Tuning a minibinder against a bacterial DUF2695 protein

The target was a bacterial DUF2695 domain-containing protein.

Target sequence: MVPATRNSQSDTSHDRRPPIPLSSLGDIFDHLDRTSMTGYECDHTFALTSTFLQKNNLPVEATLEWLGENGAGCDCEVIFNVCPEWEDAVGYTPPDEDDA

Starting binder sequence: SADAEFIAMARAFNEAQRGRLRGMIAERLAAYPNGVTRTDKYRLLREVARIVAGEVAGYLSERERELFWAELAQFLMRLLFEILEERRARQ

Predicted structure:
């Protein structure tokens, strides 16, 4: 049991660190946002997220479990549910000038 | 299964509300006359989703709320894409 610390009063999954670098998490958000705006249909799986993790030699199973604990059951929910809650942690990125 | 049956019902519900949901998105897009950013897109869609899910949350189990939210999120993202494509085509 690594930390029995009580840094937070609540042990919500919201406060646990992802098992990947925060920069990589930010890259996943960027990838999913760009893909979602091309009309891609989510099939209620992590197909895009898992492919990204594999290509970048990041832990797939652990990361998907973490995403599930943070409110995502599929690629769409990664950008819809998790991204807004973790924008500060991954480093606030000013809005790009998207034409969409 | 029970999840699959609920998902089918949620999809039918969203389709029945397509016009309302499109109107809610279009109304909010008016606040971005110079274009909408990535952050603003998901903020606006989450606002719509929160309102709609909030209207039905009291009738749903915890599992049903999770499934409903996922279905609604996907539906709203598709509607936004359609609206933006339609506006681009009218230029």

All structures were computed, so every effect on binding is a prediction, not a measurement.

Once Y42I and R78D were introduced into the binder in round 1, the predicted interaction weakened greatly. Y42, in helix 2, had hydrogen-bonded to target D33 and rested against target I79, while R78, in helix 3, had only grazed target E41. The variant had no reliable placement on the target. Losing the tyrosine was the likelier cause, though neither change was tested alone.

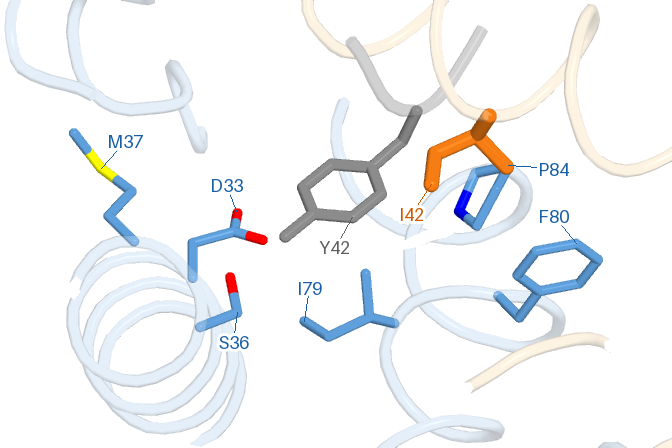
Y42I near target D33 and I79, with the old side chain gray, the new one orange and target residues blue. Throughout, dashed lines are the polar contacts of just the one model drawn; the description keeps to bonds found in a majority of the models.

In the Q74S and F81R variant of round 2, predicted recognition of the target was far better. In helix 3, the small S74 gave up most of the glutamine's contact with target C42 and C76. R81 kept the phenylalanine's contact with target M37 and also reached G39, suggesting that a long, flexible side chain suited this edge. Elsewhere, binder R38 and T39 gained hydrogen bonds to target Y92 and E87, respectively. Both changes were carried forward.

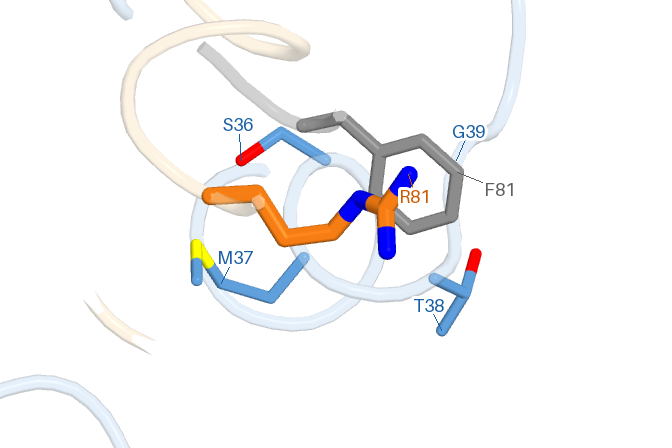
F81R beside target M37, T38 and G39.

Judged against the best design so far, R38N and L84I in round 3 conferred greatly diminished predicted binding. R38, in helix 2, had lain against target F29, D33, C83 and Y92 and formed salt bridges with D30 and E87. The short, neutral asparagine touched only target Y92 and P94. A new contact between I84 in helix 3 and target E97 apparently did not compensate.

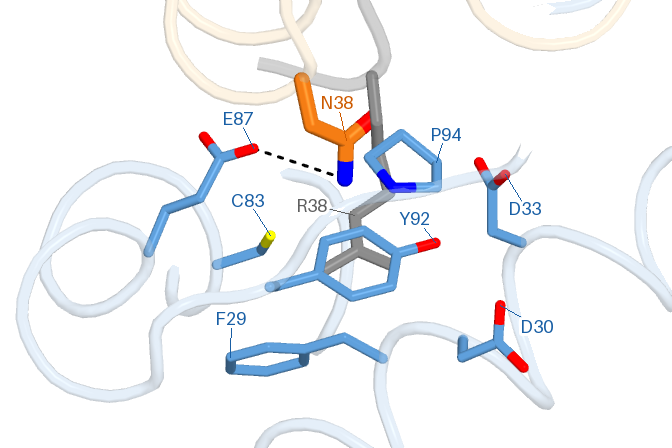
R38N among target F29, D30, E87 and Y92.

According to the prediction, the R38I and L45H variant of round 4 bound far worse than the best design so far. No dependable complex emerged. Isoleucine could not supply the arginine's salt bridges, and histidine put a polar ring where L45, also in helix 2, had met the hydrophobic target F80. Either could have been responsible.

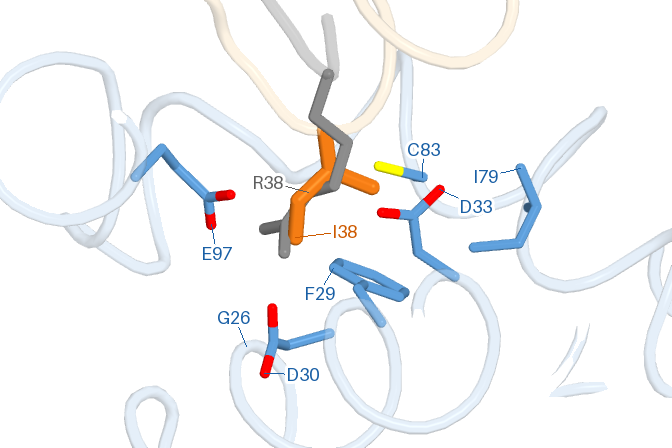
R38I near target F29, D30 and D33.

For I7K and R38L in round 5, the predicted binding outlook was strongly negative. Position 7, in helix 1, brushed target H44 both before and after. L38 kept contact with target F29, D33 and C83 but lost the salt bridges and the hydrogen bond to target Y92, implying that packing alone was insufficient here.

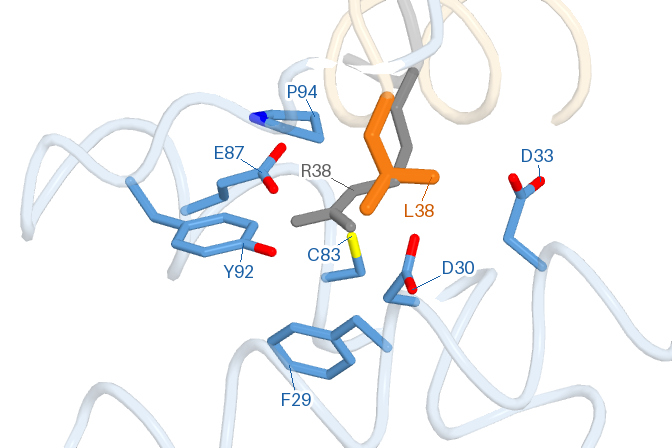
R38L among target F29, D33, C83 and Y92.

Once Y42R and L45F were introduced in round 6, the modelled interaction weakened sharply. Y42 had been hydrogen-bonding to target D33 and S36, with L45 against target F80. The variant could not be placed with confidence. Arginine may have been a poor substitute for the ring beside target I79, or phenylalanine may have crowded target F80.

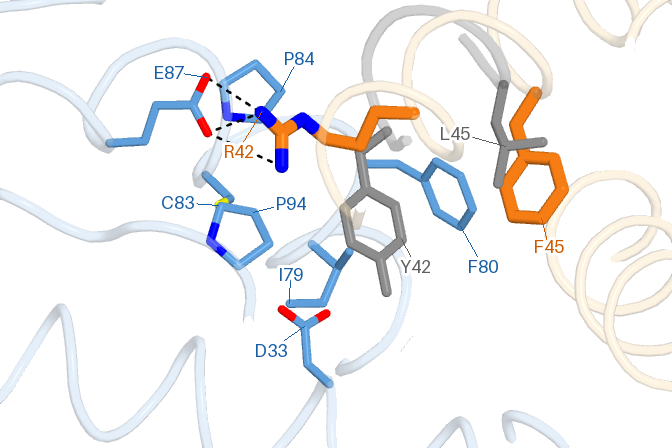
Y42R and L45F near target D33, I79 and F80.

In the R11F and R65Y variant of round 7, predicted recognition was better, and both changes were kept. R11, in helix 1, had lightly touched target C42, whereas F11 made no lasting contact. Position 65, in helix 3, made none before or after. The contacts did not explain the gain.

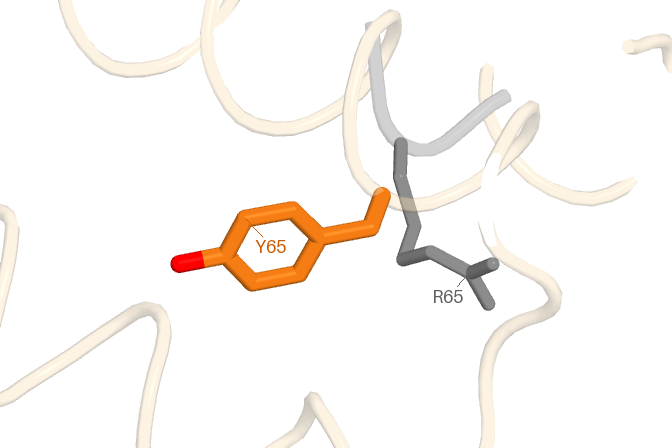
R65Y, with no target residue close enough to be drawn.

Judged against the best design so far, R46T and L84F in round 8 diminished predicted binding. R46, in helix 2, had stretched along target F80 and P84 and paired with E85. Threonine, short and uncharged, scarcely reached target F80. That loss probably outweighed the closer contact of binder F84 with target M37.

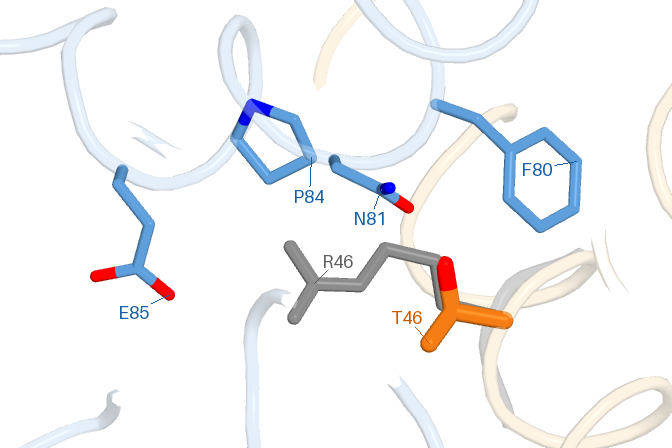
R46T beside target F80, P84 and E85.

According to the prediction, the V36I and R38K variant of round 9 bound far worse than the best design so far. Loop position 36 lost only faint contacts with target D98 and D99. K38 formed a salt bridge with target D30 and touched D33, but lacked the arginine's links to target F29, C83, E87, Y92 and D98. Positive charge alone seemed unable to replace arginine's broad, hydrogen-bonding guanidinium group.

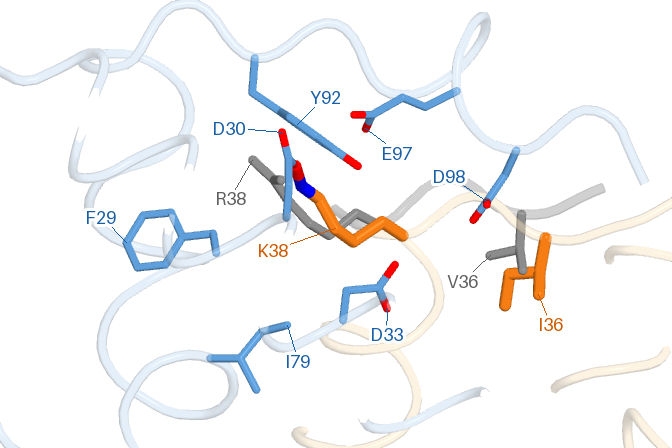
R38K and V36I near target D30, D33, Y92 and D98.

For L45R and R88Y in round 10, the computed binding outlook was strongly negative. R88, in helix 3, had merely skimmed target A100, so the more plausible cause was a charge replacing the leucine against target F80. The variant gave no trustworthy arrangement in which to check this.

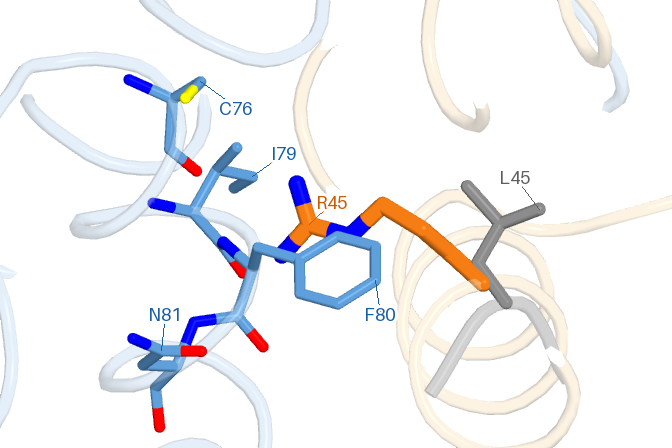
L45R laid onto the earlier design's pose, near target I79 and F80.

Once N34K and R78Q were introduced in round 11, the predicted interaction weakened. Loop position 34 had no persistent contact in either form. R78, however, had formed a salt bridge with target E41, which neutral glutamine hardly touched, suggesting that the charge pair was useful.

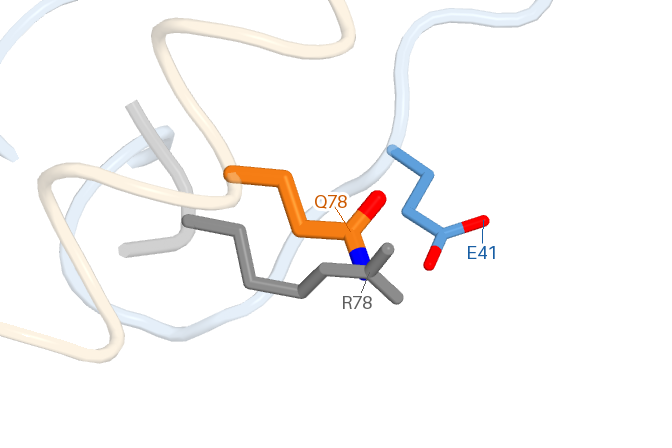
R78Q beside target E41.

In the A49V and A70S variant of round 12, predicted recognition was far poorer. A49, in helix 2, had sat against target F80, and A70, in helix 3, had brushed target H44, C76 and E77. Branched valine may have been too bulky, but without a reliable complex, harm from the polar serine could not be excluded.

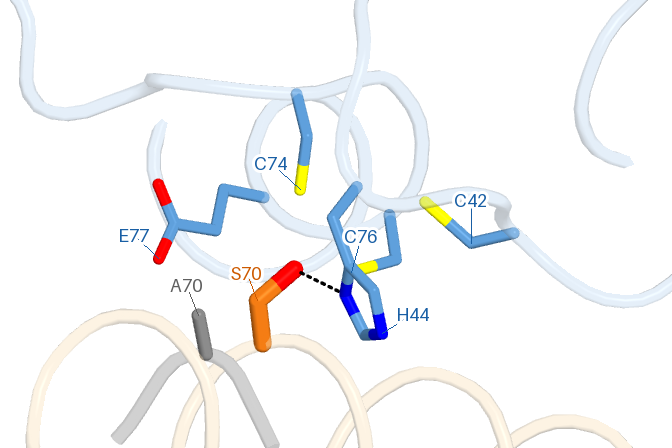
A70S near target H44, C76 and E77.

Judged against the best design so far, V36S and Y42W in round 13 conferred much weaker predicted binding. S36 lost the valine's slight contacts. W42 still met target D33 and I79 and added C83, but lacked the tyrosine's hydrogen bonds. The binder shifted, perhaps to accommodate the larger ring, and lost the contact of its T37 with target P94 and the hydrogen bond from its R38 to target Y92.

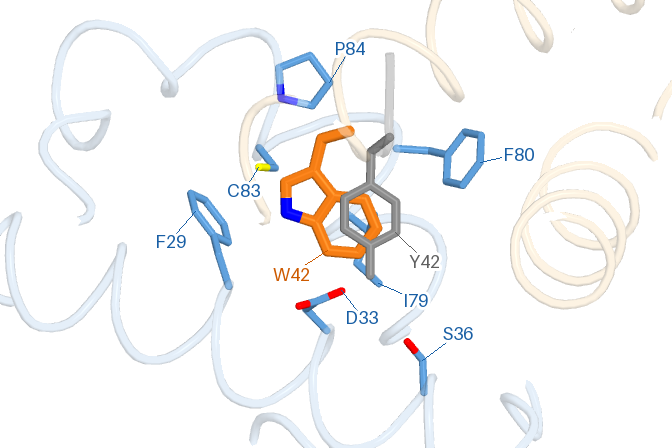
Y42W among target D33, S36, I79 and C83.

According to the prediction, the V36I and L45R variant of round 14 bound far worse than the best design so far. As in round 10, no convincing placement was found. Since V36I was a conservative change at the periphery, the result again pointed to a need for leucine against target F80.

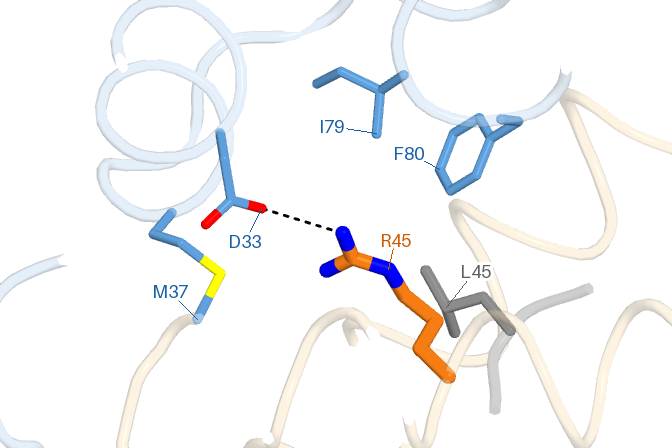
L45R near target M37, I79 and F80.

For T39Y and Y42F in round 15, the predicted binding outlook was strongly negative. Phenylalanine lacked the hydroxyl suited to bonding with target D33 and S36, while a bulky ring replaced the helix 2 threonine that had bonded to target E87. The modelled complex was too uncertain to separate these effects.

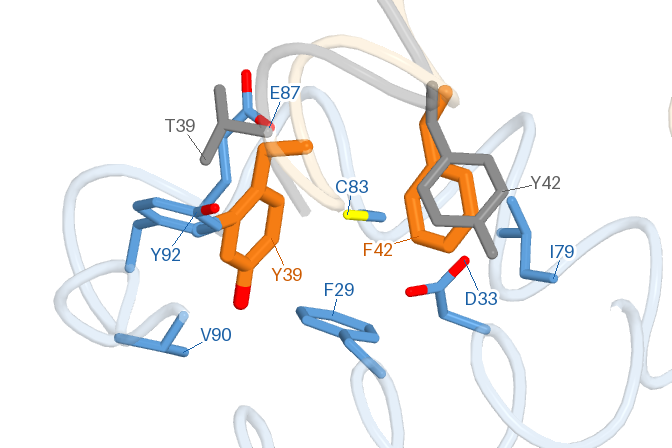
Y42F and T39Y near target D33, I79 and E87.

Once F11R and M77I were introduced in round 16, the predicted interaction strengthened, and both changes were kept. The restored R11 only grazed target H44. In helix 3, M77 had touched target C76, I79 and F80, whereas I77 retained just F80. Binder T39 gained a backbone hydrogen bond to target E87 and binder R81 reached target T38, although binder Y42 lost its bond to target S36. The compact isoleucine may have let the helices settle more favorably.

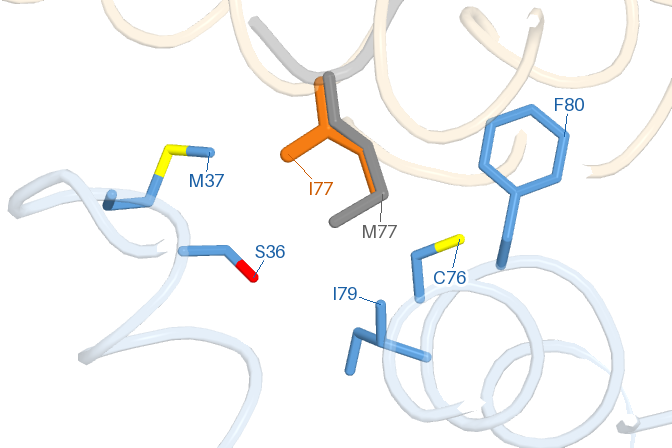
M77I beside target C76, I79 and F80.

This design was the best overall. It carried R65Y, Q74S, M77I and F81R and was predicted to bind far better than the start.

Final binder sequence: SADAEFIAMARAFNEAQRGRLRGMIAERLAAYPNGVTRTDKYRLLREVARIVAGEVAGYLSEREYELFWAELASFLIRLLREILEERRARQ

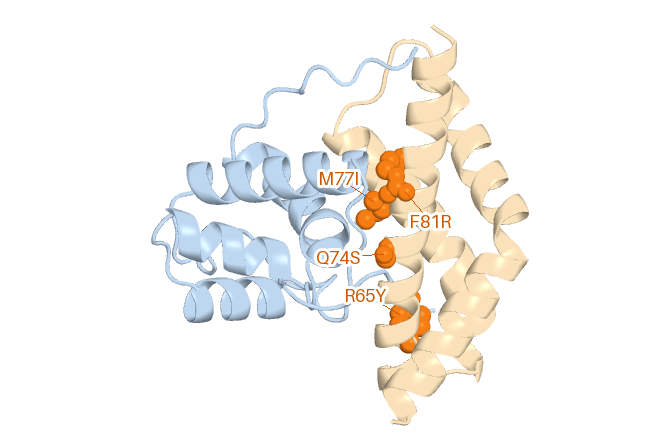
The final complex, with the target pale blue, the binder pale orange and side chains that differ from the start as orange spheres.

The predictions favored a binder that surrounded target F80 with hydrophobic side chains (L45, A49, W69, A73 and I77) and matched the nearby acidic residues with polar ones. Arginines at binder positions 38, 46 and 78 paired with target E87, E85 and E41, respectively, while binder T39 and Y42 hydrogen-bonded to target E87 and D33. A small S74 together with a long R81 suited helix 3.

Because changes came in pairs, individual preferences remained inferences. The most consistent were to avoid replacing binder R38, even with lysine, to avoid exchanging Y42, even for another aromatic residue, and to keep polar, charged or larger side chains out of position 45.